Biochemist: The target is a PadR family transcriptional regulator from Actinomycetes, possibly a single domain of it, and the binder is a 65-residue minibinder.

Target sequence: MTPLGLAVLRLLRERPMHPYEVHQVIRDRAIDYAVKVRPGSLYHTFERLHQLTLIEPVETGREGRRPERTVYAITEVGHDAYLDNLRNLVRYPEEEYPVFVTAVEMLRTLDREEAVRLLEYRMTALEARLAADEQVHTSLTKRGLPRTSLLDHEFRHATRRAELEWVRELISEIRSGTLPWTDDEIKESPS

Starting binder: GLKAALRRVLNQYRDNPGMSTDEFKSRSFKAMDDFDDDDVKEVWIAVWNAKDSSQVAKVLEDFIS

Predicted structure:
């Protein structure tokens, strides 16, 4: 089940909703901070949840030439699937493949100067994102949101800070020449 | 405006006959995300209900005209 599927089930646990209402709630609550939402993916998510019998139509209205309006509710199977999938996401550290790890594995394709230049750009971008995250967190705290409502922000901030620190150290090591880089340097390195 | 944004989506579809219904819908929803017009809800639901690209195009054409 996708993260967006879980988010839809969570909202429908609160009450039955039309898909447009779900769309509006996702925007209003900034749920896309924790869940990637691509344009149009909500349509396919509803189709799949219904196909899996995790949601069901409970009211379909049609008024003259107005579009059909179908309200969906979560099913008993949907409640169980939500909890089971959430428990598994919490319990098991799933293997993730960040795109940056791919770049790091191949980084020596670039010479030192170019690698440092590109990593410095990344470092600046990470610093800007961390500053933006802090502004959002401060704003939400001032609105009175408890820390338990901000744990996703806290986790994302901590992981971004760790990446920034790693990148800074890597840049330092490349610049100082302490890190063998070229094939010749690696051949000369102690095992 | 909303009509101009949806006209651009309709023209993109007309200029690219290989565009899938899913892509056409996705672009339509994205275009509507920038607006709080009273008509957005009805157009959004009509696009949601459309069975194919012909119906999506008709929804947009009817709204734009």
């Amino acid at each position: 089940m996708t993260p967006l599927g879980l988010a839809v089930l969570r909202l429908l646990r609160e009450r039955p909703m039309h898909p447009y209402e779900v769309h509006q709630v996702i925007r209003d609550r900034a749920i896309d901070y924790a869940v990637k939402v691509r344009p149009g993916s909500l349509y396919h998510t509803f189709e799949r949840l219904h196909q899996l019998t995790l949601i069901e139509p409970v009211e379909t209205g049609r008024e003259g030439r107005r579009p059909e309006r179908t309200v969906y509710a979560i099913t008993e199977v949907g409640h169980d699937a939500y909890l089971d999938n959430l428990r598994n996401l919490v319990r098991y550290p799933e293997e993730e493949y960040p795109v940056f790890v791919t770049a790091v594995e191949m980084l020596r394709t670039l010479d030192r100067e170019e690698a440092v230049r590109l990593l410095e750009y990344r470092m600046t971008a990470l610093e800007a994102r961390l500053a933006a995250d802090e502004q959002v967190h401060t704003s939400l705290t001032k609105r009175g949101l408890p820390r338990t409502s901000l744990l996703d922000h806290e986790f994302r901030h901590a992981t971004r800070r760790a990446e920034l620190e790693w990148v800074r150290e890597l840049i330092s090591e490349i610049r100082s020449g302490t890190l063998p880089w070229t094939d010749d340097e690696i051949k000369e390195s102690p095992s | 405006g909303l009509k101009a944004a949806l006209r651009r989506v309709l023209n993109q579809y007309r200029d690219n006959p290989g565009m899938s219904t899913d892509e056409f819908k996705s672009r339509s929803f994205k275009a509507m995300d920038d607006f709080d017009d009273d008509d957005v809800k009805e157009v959004w639901i009509a696009v949601w209900n459309a069975k194919d690209s012909s119906q999506v195009a008709k929804v947009l054409e009817d709204f734009i005209s």

What is the site like?

Structural biologist: It combines the target's helical residues P19, Y20, H23, P39 and Y43 with loop residues such as H18, R38, R69 and T70. The binder faces it with helices 2 and 3. All structures and binding outcomes here are computed rather than measured.

Biochemist: Binder K25, in helix 2, hydrogen-bonds to target Y43. Should I expect K25A to change binding?

Structural biologist: It is predicted to leave binding intact, so K25 stays. Alanine still rests against target Y43, and the binder shifts, with its S26 now bonding to target H44. The lysine's hydrogen bond seems dispensable.

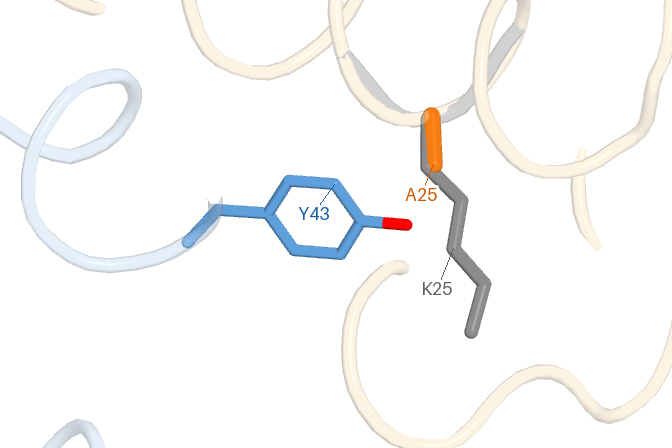
K25A beside target Y43, with the old side chain gray, the new one orange and target residues blue. Dashes in these pictures mark polar contacts in a single prediction; the text counts only contacts that most of the models share.

Biochemist: Binder D22 in helix 2 hydrogen-bonds to target H44, and binder N49 in helix 3 to the backbone of target E68. What would D22L/N49D do?

Structural biologist: Probably strengthen binding, and this mutant becomes the best design so far. The leucine lies against target Y43, H44 and E47, while the new aspartate bonds to target H18. That bond may help, as may removing a negative charge near E47, but this mutant cannot separate the two.

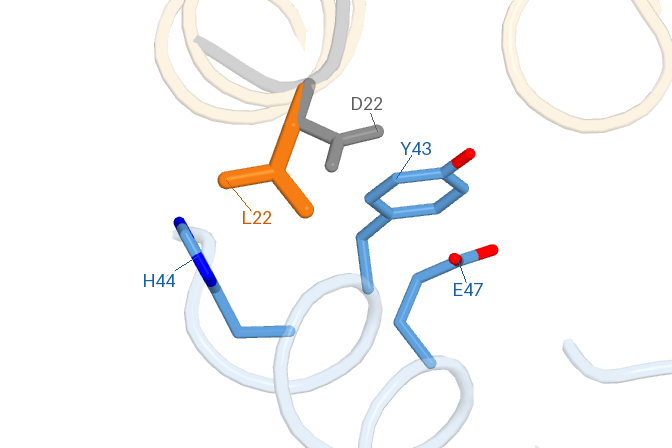
D22L with target Y43, H44 and E47.

Biochemist: Binder F29 in helix 2 touches target Y43, and binder D37 in helix 3 bonds to target Y20, H23 and R27. How does F29D/D37W compare with the best design so far?

Structural biologist: It falls far short in predicted affinity and is dropped. No reliable bound arrangement emerges. Putting a charge in place of a ring at the interface could be costly, though either mutation might be responsible.

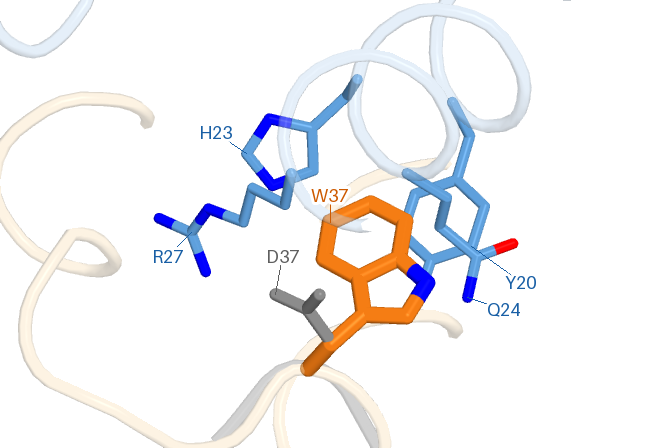
D37W overlaid on the earlier pose, with target Y20, H23, Q24 and R27.

Biochemist: Binder K41, in helix 3, leans on target Y20. What would you anticipate from K41M?

Structural biologist: A predicted improvement, which is carried forward. Methionine keeps that contact, and binder F29 and M32 settle onto target P39. The benefit may come from shedding a positive charge, which lies near target R69 in the starting design.

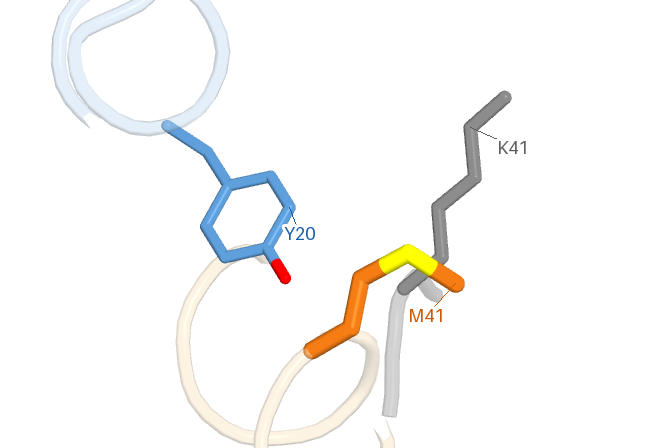
K41M beside target Y20.

Biochemist: Binder D33, in helix 2, touches target R38 and P39 and hydrogen-bonds to K36, R38 and the G40 backbone. Does D33F raise, lower or preserve binding?

Structural biologist: It sharply lowers predicted binding, so D33 stays. The ring reaches target H23 and P39, but the G40 bond disappears, and binder F29 and M32 leave P39. A small hydrogen-bond acceptor probably suits this stretch of backbone better.

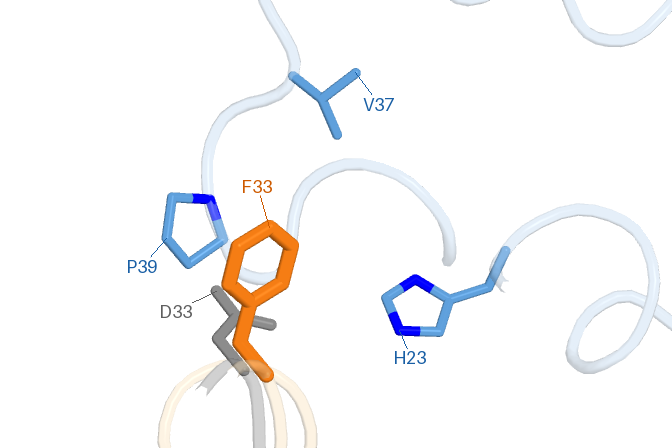
D33F with target H23, V37 and P39.

Biochemist: Binder D49 now hydrogen-bonds to target H18 and to both side chain and backbone of T70, and lies against R69. Would D49G leave binding intact?

Structural biologist: No, the prediction is much worse. Glycine only grazes target E68, and binder I45 loses target H18. Without a side chain, the position presumably cannot anchor itself to these loops.

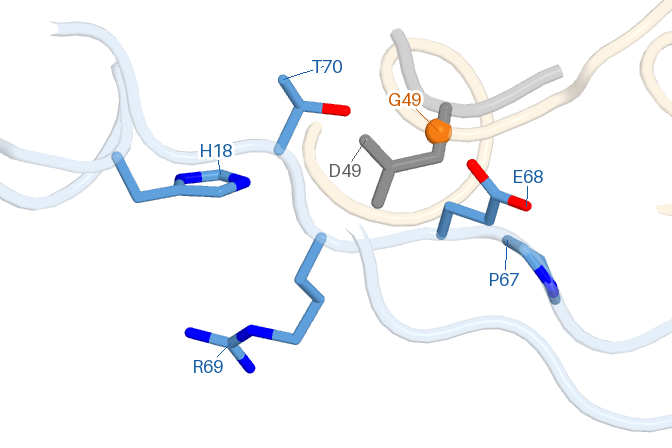
D49G with target H18 and P67 through T70.

Biochemist: What would you expect from D49Q, replacing that same partner of target H18 and T70?

Structural biologist: Probably much weaker binding, with no dependable placement of the binder. Glutamine is longer and neutral, so it may lack both the fit and the charge this spot favors.

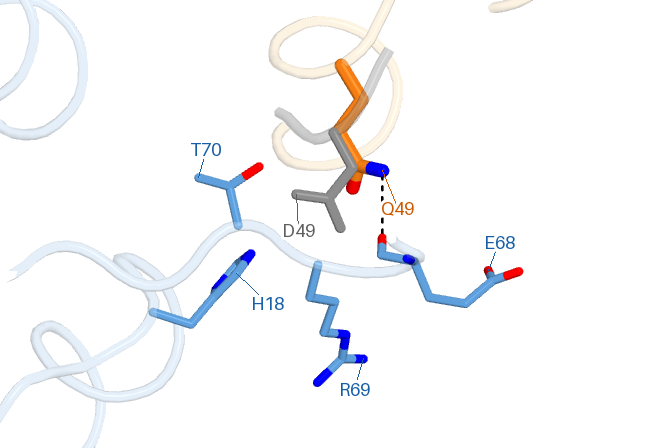
D49Q with target H18, E68, R69 and T70.

Biochemist: Binder K25 touches target Y43, while binder D33 and D49 hold the target around G40 and T70, respectively. How does K25H/D33T/D49N compare?

Structural biologist: Its modelled affinity is far below that of the best design so far, and no convincing complex forms. Losing both aspartates is a plausible cause, but the blame cannot be divided from this mutant alone.

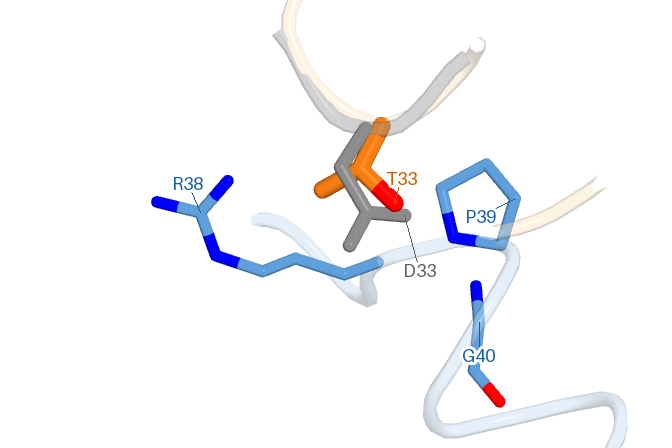
D33T overlaid on the earlier pose, with target R38, P39 and G40.

Biochemist: Binder K51 sits in a loop without lasting target contact. What outcome would you anticipate for K51R?

Structural biologist: Essentially no predicted change, so K51 stays. Arginine keeps the charge and finds no regular partner either, which likely explains the indifference.

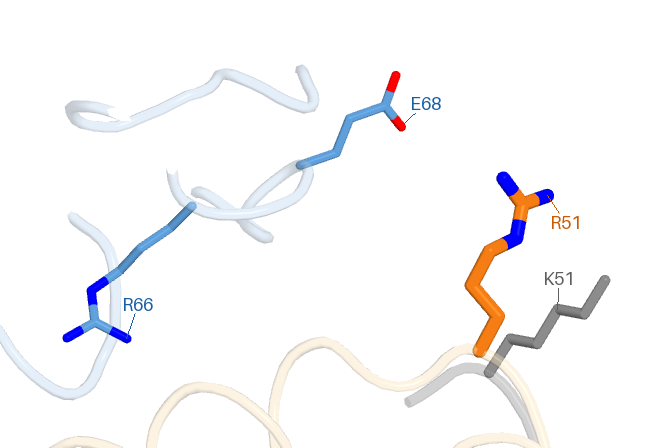
K51R with target R66 and E68.

Biochemist: Binder L22 now just brushes target Y43 and E47, while binder W48 in helix 3 nestles among target P19, L42, Y43, F46 and T70. Does L22M/W48Y raise, lower or preserve binding?

Structural biologist: It preserves predicted binding, and neither mutation is kept. Methionine touches target Y43. Tyrosine gives up target L42 and F46 but hydrogen-bonds to Y72, suggesting that another large aromatic can serve here.

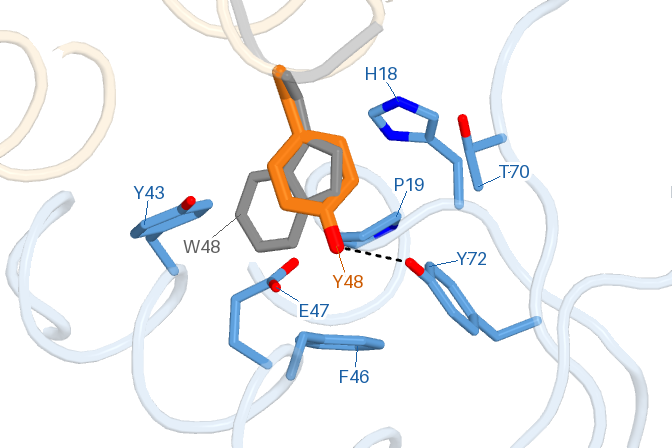
W48Y with target P19, Y43, F46, T70 and Y72.

Biochemist: Should I expect D49N alone to change binding, given the aspartate's bonds to target H18 and T70?

Structural biologist: Yes, the prediction is far worse, so D49 stays. Asparagine bonds to the backbone of target E68 instead. The two residues are nearly the same size, which points to the carboxylate, a charged acceptor beside target R69. It also suggests that N49D contributes to the gain from D22L/N49D.

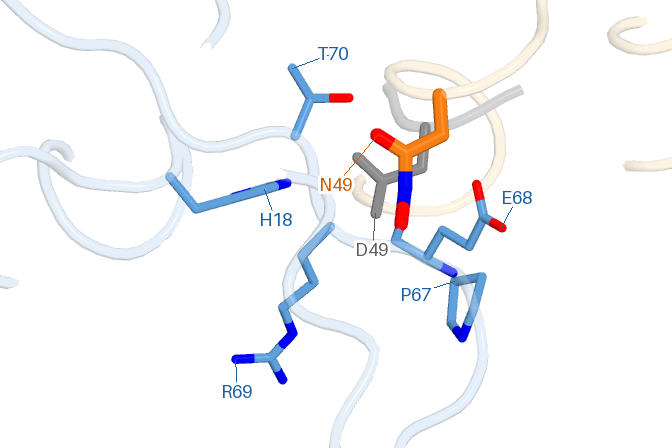
D49N with target H18 and P67 through T70.

Biochemist: Binder F35, in a loop, bonds through its backbone to target K36. What would F35Y do to binding strength?

Structural biologist: Probably nothing, and F35 is retained. The same bond persists in the model, as expected for a contact that does not use the side chain.

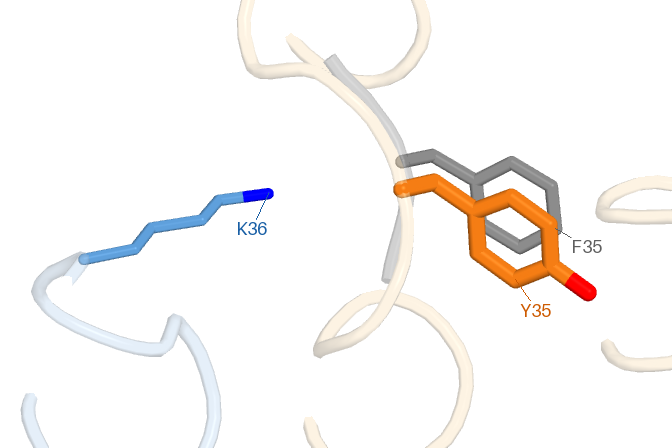
F35Y beside target K36.

Biochemist: Binder loop residue D34 forms a salt bridge with target R38. Binder W48 sits between target P19 and Y43, and binder D49 holds target H18 and T70. How does D34E/W48I/D49S measure up?

Structural biologist: It is predicted to fall far short, with no trustworthy binding mode. Losing D49 could suffice, judging by the single mutations there, so this says little about the other two changes.

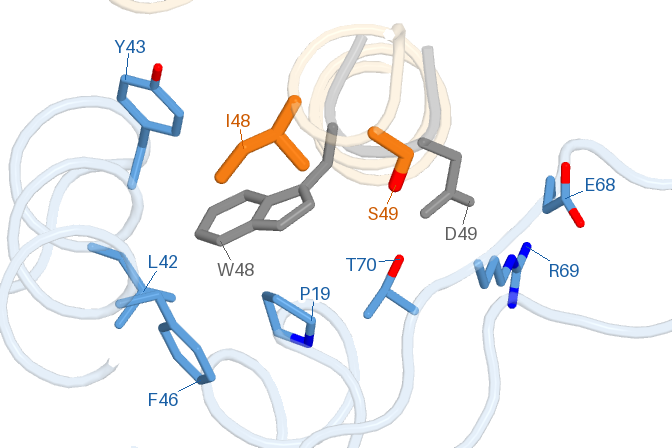
W48I/D49S with target P19, L42, Y43, F46 and E68 through T70.

Biochemist: Binder F29 rests on target P39 and Y43, and binder M41 on target Y20. What do you anticipate for F29Q/M41F?

Structural biologist: A large predicted decline, so it is set aside. Both new residues keep the same partners, and although binder D33 slips off target P39, the contacts do not explain a loss this large.

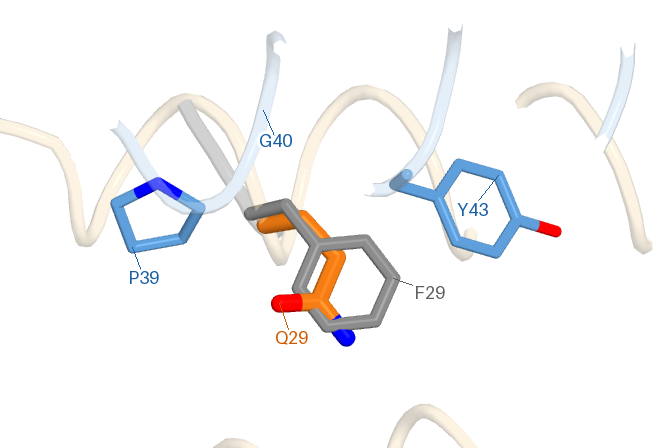
F29Q with target P39, G40 and Y43.

Biochemist: Binder L22 skims target Y43 and E47, and binder D37 touches target H23 and pairs with R27. Binder W44, in helix 3, covers target P19, Y20, H23, P39 and L42. Does L22H/D37W/W44F raise, lower or preserve binding?

Structural biologist: It raises predicted binding and becomes the best design so far. Histidine hydrogen-bonds to target Y43. The new tryptophan spreads across target Y20, H23, V37, R38 and P39, bonding to H23 and the V37 backbone. Phenylalanine keeps target P19, Y20 and P39.

The smaller ring may make room for binder W37, though no mutation is isolated. Since D37W is accommodated here, the loss with F29D/D37W may reflect F29D or crowding by binder W44.

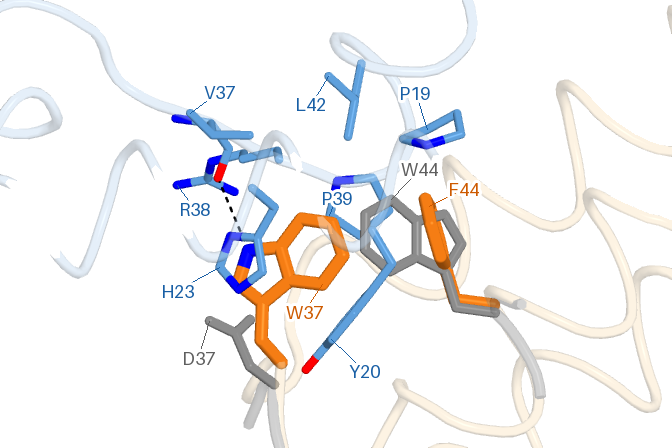
D37W/W44F with target P19, Y20, H23, V37, R38, P39 and L42.

Biochemist: Binder H22 bonds to target Y43 and touches E47, and binder M41 meets target Y20. Would H22S/M41G change binding?

Structural biologist: It should leave predicted binding intact, and it is not adopted. Serine keeps the bond to target Y43, while glycine hardly reaches Y20. This fits the idea that K41M helps more by removing lysine than by adding methionine.

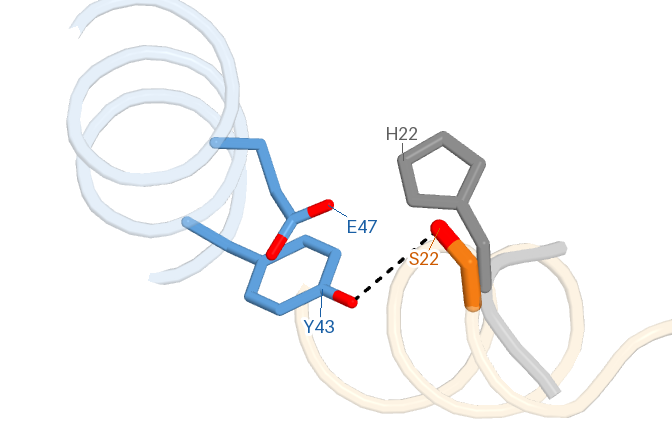
H22S with target Y43 and E47.

Biochemist: Along binder helix 2, S26 touches target Y43, M32 touches target P39, and F29 touches both. What would you expect from S26M/F29L/M32L?

Structural biologist: Probably no change in binding, so the best design so far stands. Binder M26 adds contact with target H44, binder L29 keeps only target Y43, and binder L32 stays on target P39. This face seems to accept various nonpolar side chains.

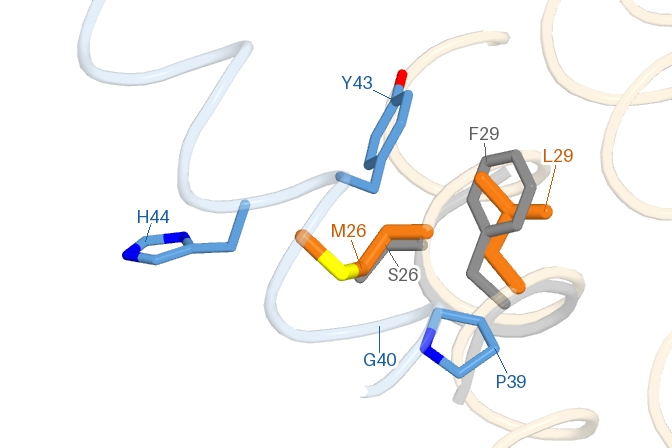
S26M/F29L with target P39, G40, Y43 and H44.

Biochemist: Which design is best overall?

Structural biologist: The one carrying D22H/D37W/K41M/W44F/N49D. It is predicted to bind far better than the start, with a confidently modelled interface.

Its sequence: GLKAALRRVLNQYRDNPGMSTHEFKSRSFKAMDDFDWDDVMEVFIAVWDAKDSSQVAKVLEDFIS

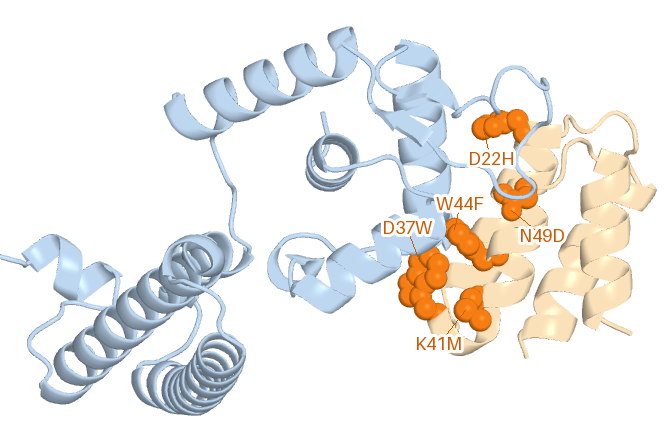
The whole final complex, with the target pale blue, the binder pale orange and side chains that differ from the start as orange spheres.

Biochemist: So what does this target want from a binder?

Structural biologist: The predictions most clearly favor aspartate at binder position 49, for target H18 and T70, and support keeping binder D33 against the target's G40 backbone. They favor aromatics along binder helix 3: tryptophan at 37 together with phenylalanine at 44, around target Y20 and P39, and tryptophan or perhaps tyrosine at 48, between target P19 and Y43. Nonpolar residues suit binder positions 29 and 32, and methionine is preferred to lysine at 41, though its bulk seems unnecessary. Binder positions 22, 25, 26, 35 and 51 appear more forgiving.

They argue against replacing binder D49, even with asparagine, and against a bulky ring at 33. Polar or charged residues at 29 also look risky, although that evidence comes only from combined mutations.